Shaping a minibinder against a Luteitalea pratensis immunity-domain protein

A phenylalanine, followed directly by two acidic residues in a long loop, was the landmark of this site. The target was the Immunity MXAN-0049 protein domain-containing protein from Luteitalea pratensis, and the binder was a 70-residue miniprotein. All structures and outcomes here were predicted by modelling, and none was checked by experiment.

Target sequence: MYVAIRSNPFHERGIFEDPILPDGISLLEGAMVDWQPSGPLIFRSNCDKDHPPRPYMGGALPVWSETLLRTFRGLGIDNIQAFPATIVTEDAAVSWTNYFAINVIGLVDAADLSASTYTKIDTAASGVPRLRFTKLVIDLAKAADLPLFRLAHSPLTLVLQARLVDALRAIPMPGGWGMAFDELGT

Starting binder: KRHIRIRLENATVFENEEGIDILVSQGLFSFDKKSKEELKKGIPGTILPAIDQFNDEFLVEVKDGDLRII

Here is the predicted structure of the unmutated complex.
């Protein structure tokens, strides 16, 4: 069983501005990059000192607290690159330095298109259609028991094994992890 | 009220007859045909419905150079 994982977009606090990355560097395409940033990646947010960032921040590009990163790695997730990140307030007067921008490795063709409902957005340079799902069903054989991956037809969709959700929920985290999970059909 | 904004200078835009999809770091936000026409006018203060890639509904305010999720 799988879920889609994200930072909850209905939270009042989030990252609204990602850093500009060098030409040819993408952390959204499921491919490892050979890149050493000269300093932390700076993400601007509408957080403040009374409403600090959650362990799971970001959208298309996940930004995880150090604690969340270590927790996922301890649960067996090993297909990620982590780049030091700093989340700042809008005026940059307050910052949080215990975060990482996460490149999740793997674009997996795991959608069961015949059982799913979707519209086409466009076609990626690779020739793979980019889809907007109104109902997403996972083909378990194509998912191949992978714990975490990006969906090839919707790379912004991060797919996580449901058993890891149960493991996360069993770990105390004051204030919660700041994630939302959408159950997926099979 | 949400205070998350979408900077249009950092957005990738996909436009077709049925509407407009805006890809930013926060996600993919879809606007229907009527909202697309209003977005093209760009009048600050306009409030438009949008949905994300998970079909959650949002109200979005047009601002100078960006959009704000309400």
């Amino acid at each position: 069983m799988y879920v889609a994982i994200r930072s909850n977009p209905f939270h009042e606090r989030g990252i609204f501005e990602d850093p500009i990355l060098p030409d040819g560097i993408s952390l959204l395409e499921g491919a490892m990059v050979d890149w050493q940033p000269s300093g932390p990646l700076i993400f601007r947010s509408n957080c403040d000192k009374d409403h600090p960032p959650r362990p799971y921040m970001g959208g298309a590009l996940p930004v995880w607290s150090e604690t969340l990163l270590r927790t996922f790695r301890g649960l067996g997730i090993d297909n990620i690159q982590a780049f030091p990140a700093t989340i700042v307030t809008e005026d940059a007067a307050v910052s949080w330095t215990n975060y990482f921008a996460i490149n999740v490795i793997g674009l997996v063709d795991a959608a069961d298109l015949s059982a799913s409902t979707y519209t086409k957005i466009d076609t990626a340079a690779s020739g793979v259609p980019r889809l907007r799902f109104t109902k997403l069903v996972i083909d378990l054989a194509k998912a191949a028991d992978l714990p975490l991956f990006r969906l090839a037809h919707s790379p912004l969709t991060l797919v996580l094994q449901a058993r890891l959700v149960d493991a996360l929920r069993a770990i105390p985290m004051p204030g919660g992890w700041g994630m939302a999970f959408d159950e997926l059909g099979t | 009220k949400r205070h998350i904004r979408i900077r249009l200078e950092n957005a990738t835009v996909f436009e077709n007859e049925e509407g407009i999809d805006i890809l930013v770091s926060q996600g993919l936000f879809s606007f229907d045909k009527k909202s697309k026409e209003e977005l093209k006018k760009g009048i600050p203060g306009t409030i438009l419905p949008a949905i994300d890639q998970f079909n959650d509904e949002f109200l979005v305010e047009v601002k100078d150079g960006d959009l704000r999720i309400i």

That phenylalanine was the target's F16, and its acidic neighbours were E17 and D18. The starting binder also reached target strands carrying R6, I121 and R132. Each candidate was made from the current lead, the best design up to that point, and compared with it.

The first candidate carried R5K. In the binder's first strand, R5 lay against target F16 and paired with E90, while sitting near the like-charged R44. The change was predicted to be tolerated, with no real gain, and the lead stayed. Lysine kept the F16 contact but lost both the salt bridge and the repulsion, which may have cancelled out.

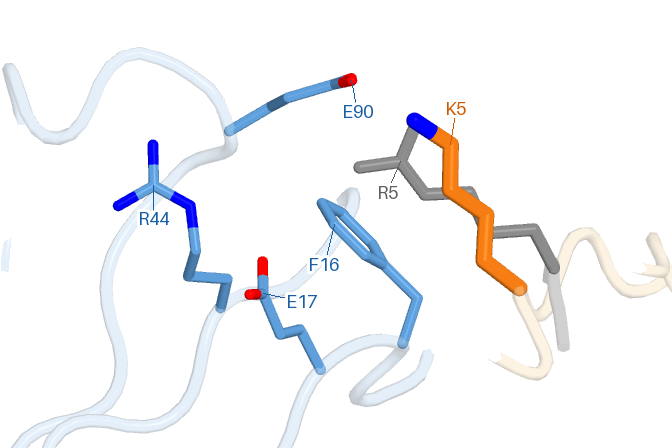
R5K beside target F16, E17, R44 and E90, with the old side chain gray, the new one orange and target residues blue. Dashes in these pictures mark polar contacts in a single prediction; some don't hold up in repeat predictions, and the text doesn't count them.

Next came F14S with I51D. Binder F14, in the second strand, rested on target I121 and D122, and I51, in the fifth, on R132. The pair was predicted to be severely damaging, and no reliable complex emerged. Both changes replaced hydrophobic bulk with small polar groups, so lost packing at either site could have been responsible.

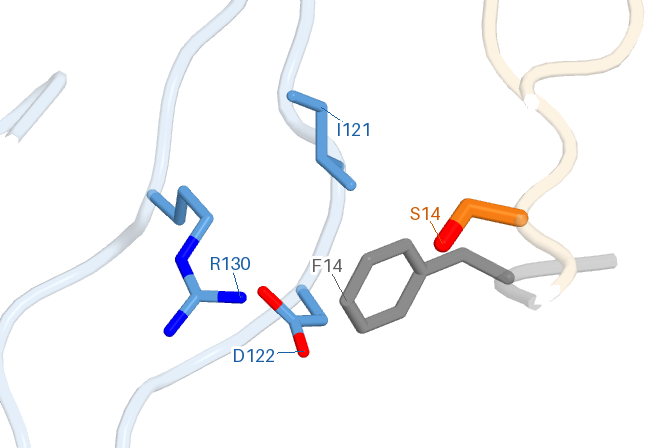
F14S, laid onto the earlier pose, near target I121, D122 and R130.

I51P altered only the isoleucine lying against target R132. The predicted effect was strongly negative, again without a dependable pose. Proline lacks a backbone NH and fits strands poorly, so it may have disturbed the binder's sheet as well as the contact.

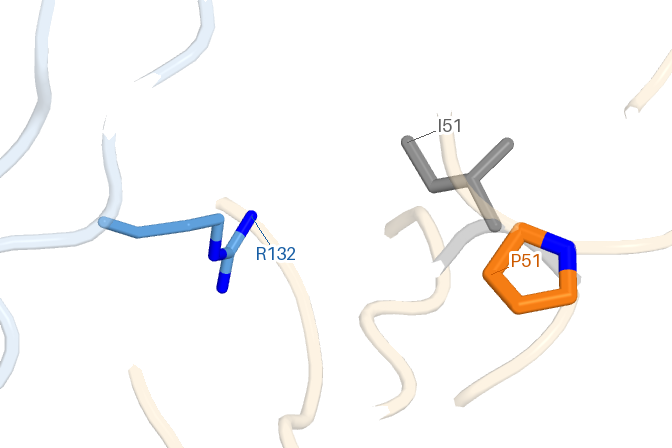
I51P beside target R132.

K1M replaced the binder's N-terminal lysine, which only grazed target E12. This candidate was predicted to bind far more tightly and became the current lead. Methionine also just brushed E12. Elsewhere, binder Q26 took over a backbone hydrogen bond to target A60 from S25, binder F54 reached T157, and two other hydrogen bonds disappeared. These contacts did not explain so large a gain.

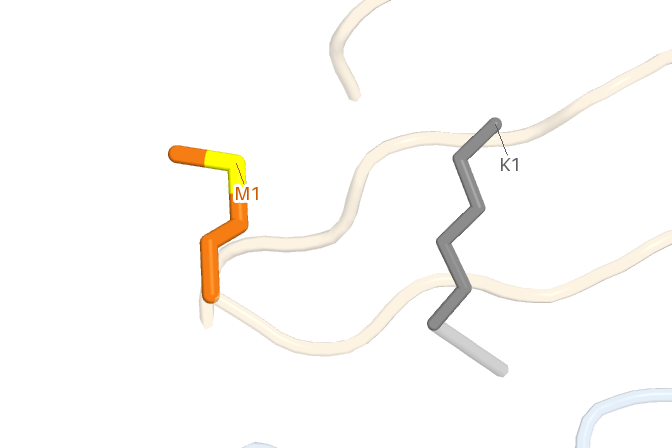
K1M, with the old binder laid onto the new pose and no target residue close enough to draw.

R5K then returned alongside E9K. Binder R5 now touched target F16, shared a backbone hydrogen bond with it, and paired with E17 and E90; E9, in a loop, had no lasting partner. The modelled interaction got stronger, and both changes were kept. The pose shifted: K5 held on to F16 and E90, binder S25 regained target A60, and K9 still had no stable contact. Since R5K had been neutral earlier, a positive charge near the acidic target loop was a plausible explanation, although E9K was never tested alone.

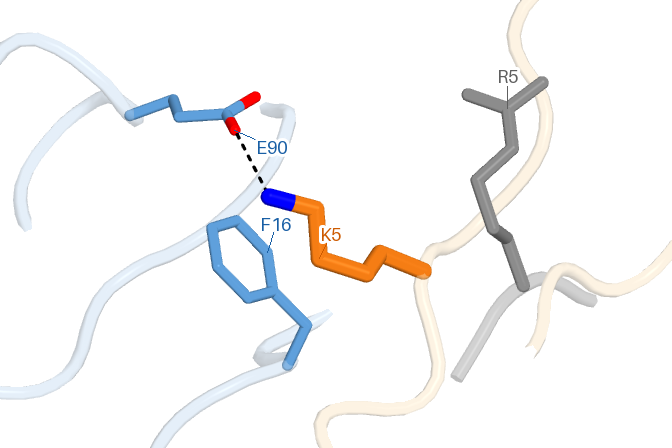
R5K near target F16 and E90, with the old binder laid onto the new pose.

Another candidate combined D21G and L28P, in the binder's third and fourth strands. Both old residues lightly touched target I121, and L28 also skimmed L156. The combination was predicted to be highly damaging, leaving no credible pose. Glycine and proline both tend to destabilize strands, so the trouble may have lain in the fold.

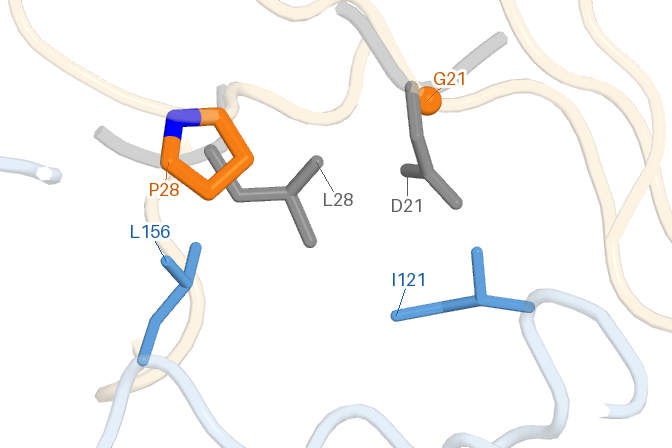
L28P and D21G, laid onto the earlier pose, near target I121 and L156.

R2K came with D21I. Binder R2, in the N-terminal loop, was in slight contact with target E12, as D21 was with I121. Binding was predicted to be much weaker. Yet K2 now leaned on target P9 and the isoleucine on I121, while binder S25 traded F16 for D18. The added packing offered no clear reason for the loss.

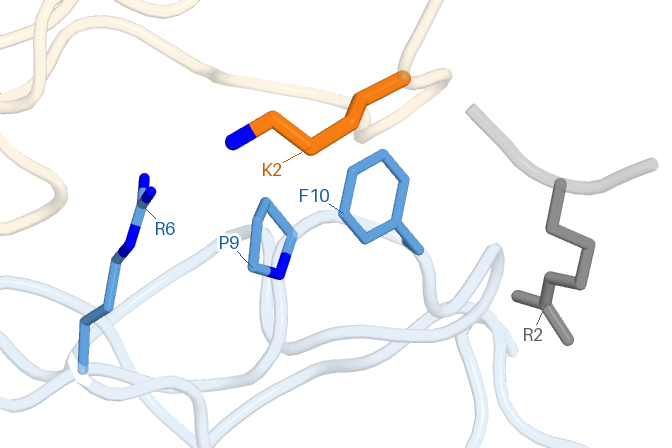
R2K near target R6, P9 and F10, with the old binder laid onto the new pose.

L28F enlarged the binder leucine at the edge of target I121 and L156. The modelled interaction got much weaker. The new ring reached I121, but binder F14 lost its hold there, suggesting that the two aromatics competed for one small surface.

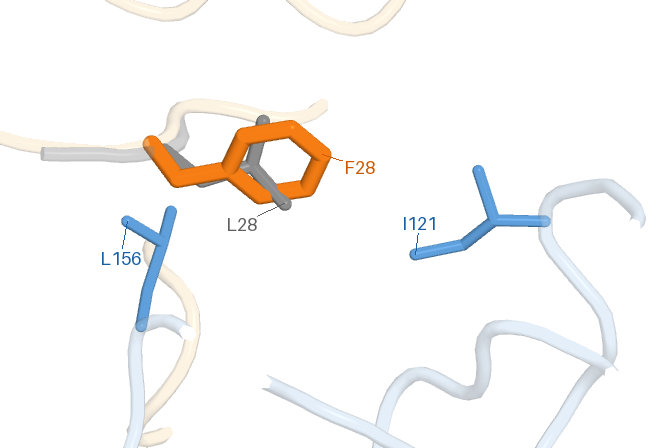
L28F beside target I121 and L156.

F14L, Q26F, F54M and D56G arrived together. Binder F14 covered target I121 and D122, and the loop residue Q26 brushed I15, F16, G59 and A60. Binder F54, in a loop, and D56, in the sixth strand, held target R6 by packing and a salt bridge respectively. The predicted effect was heavily negative, with no trustworthy pose. Several regions were altered at once, so no single change could be blamed.

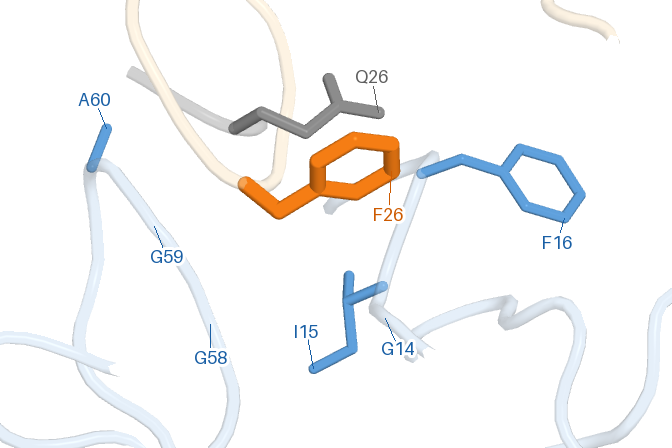
Q26F, laid onto the earlier pose, near target G14, I15, F16 and G58 to A60.

S25W changed a binder loop serine that nestled against target F16 and E17, hydrogen-bonded to D18, and made backbone bonds with G59 and A60. The substitution was predicted to be very damaging, and no convincing complex formed. Tryptophan probably could not fit between these two target loops, and it lacked the serine's hydroxyl.

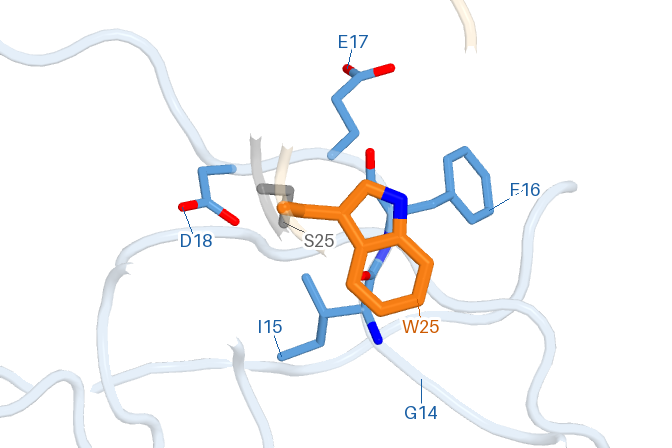
S25W, laid onto the earlier pose, near target G14 through D18.

The next candidate carried I4G, F14Y, V24S and Q26R. Binder I4, in the first strand, lay on target E12, and F14 on I121 and D122. V24, in the third strand, grazed target A60, while Q26 had only its light loop contacts. The set was predicted to be advantageous and became the current lead. In a shifted pose, R26 formed a salt bridge with target D18 and a hydrogen bond to the I15 backbone. Y14 preserved the aromatic packing, G4 and S24 made only faint contacts, and binder M1 settled onto target G14 and F16. The arginine suited this acidic loop, but its contribution could not be separated from the others.

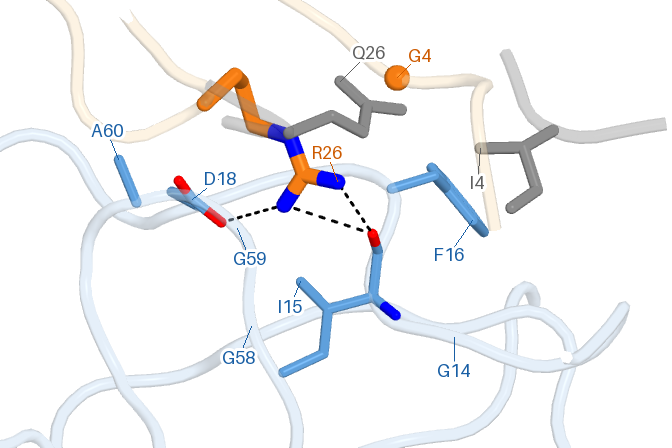
Q26R and I4G near target G14, I15, F16, D18 and G58 to A60.

D21Q and R26K followed. Binder D21 now rested on target I121, and R26 bridged I15 and D18. This candidate was predicted to bind more weakly. Glutamine kept the I121 contact, and lysine kept both of arginine's interactions while adding F16. Arginine's geometry or aspartate's charge might have mattered, but the contacts did not settle it.

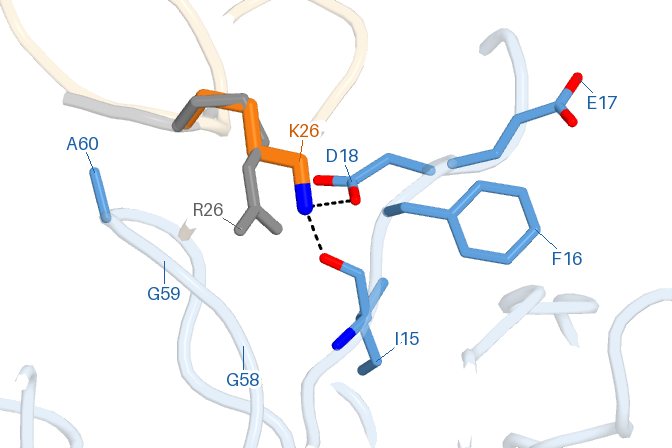
R26K near target I15 through D18 and G58 to A60.

K9R and N10A altered neighbouring binder loop residues. By now K9 touched target I20 and paired with D23, while N10 lay on I20 and L21 and hydrogen-bonded to the L21 backbone. The modelled interaction weakened greatly. R9 switched its salt bridge to target E17, A10 had no steady contact, and backbone bonds along the target loop rearranged. Together the changes seemed to release the loop's far end.

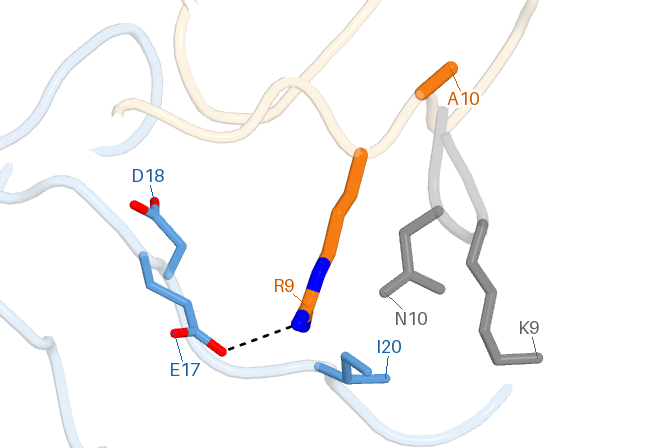
K9R and N10A near target E17, D18 and I20, with the old binder laid onto the new pose.

Then came K5Y, L23M, F54D and D56E. Binder K5 bonded to the target F16 backbone and touched E17, L23 in the third strand sat on target L28 and L156, and F54 and D56 flanked R6. The predicted effect was negative. Y5 kept only the backbone bond, and M23 contacted target E29, P155 and L156. D54 took over the R6 salt bridge, E56 had no regular partner, and binder N55 lost target F133 and T134. Loosening around the sixth strand was one possible cause.

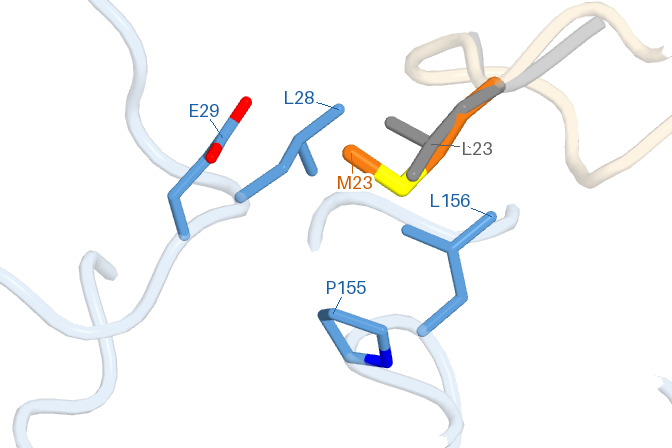
L23M near target L28, E29, P155 and L156.

R26M was paired with N55R. Binder R26 held target I15 and D18; N55, in the sixth strand, hydrogen-bonded to R132 and the F133 backbone and touched T134. The pair was predicted to be deeply damaging, with no reliable pose. Methionine could not form the salt bridge, and the new arginine may have been repelled by target R132.

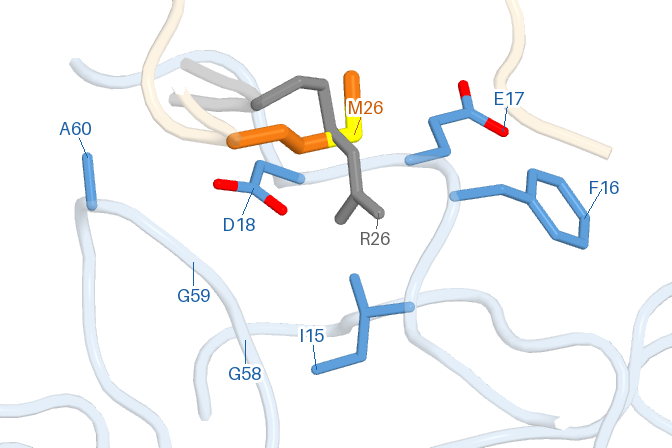
R26M near target I15 through D18 and G58 to A60.

R7H and R26L changed two binder loop arginines. R7 stretched across target E17, D18 and I20, pairing with E17 and bonding to the D18 backbone, while R26 paired with D18. Binding was predicted to be far weaker. H7 engaged only E17, L26 merely skimmed the target, and binder M1 lost several contacts. Removing two positive charges from an acidic loop was the likely reason.

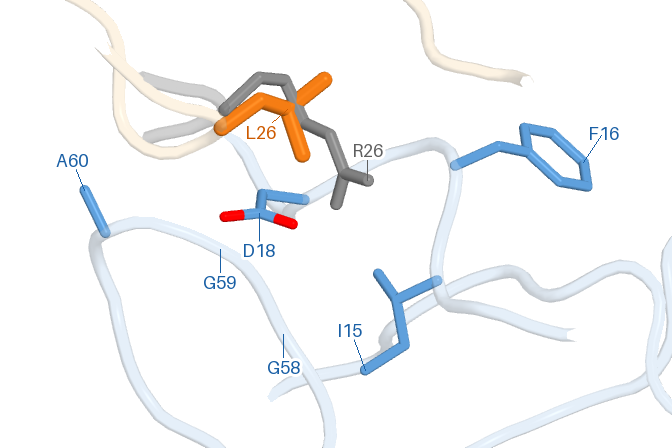
R26L near target I15, F16, D18 and G58 to A60.

The best design overall therefore carried K1M, I4G, R5K, E9K, F14Y, V24S and Q26R. It was predicted to bind far more tightly than the start, with a confidently modelled interface.

Final binder: MRHGKIRLKNATVYENEEGIDILSSRGLFSFDKKSKEELKKGIPGTILPAIDQFNDEFLVEVKDGDLRII

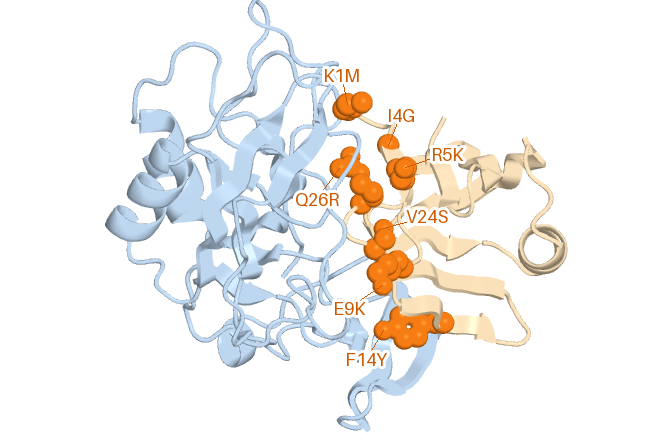
The final complex, with the target pale blue, the binder pale orange and changed side chains as orange spheres.

For this target, the predictions favored a binder that followed the long loop with backbone hydrogen bonds and matching charges: R7 for target E17, R26 for D18 and K9 for D23. They also favored methionine at binder position 1, asparagine at 10 for the target L21 backbone, and a small serine at 25 between the loops. Target I121 suited an aromatic at binder position 14, with leucine kept at 28. Binder I51 and N55 served target R132, while F54 and D56 served R6. Many of these preferences rested on combined changes and remained tentative. The predictions argued against proline in strands, extra bulk at 25 or 28, and stripping positive charge from the face that met the acidic loop.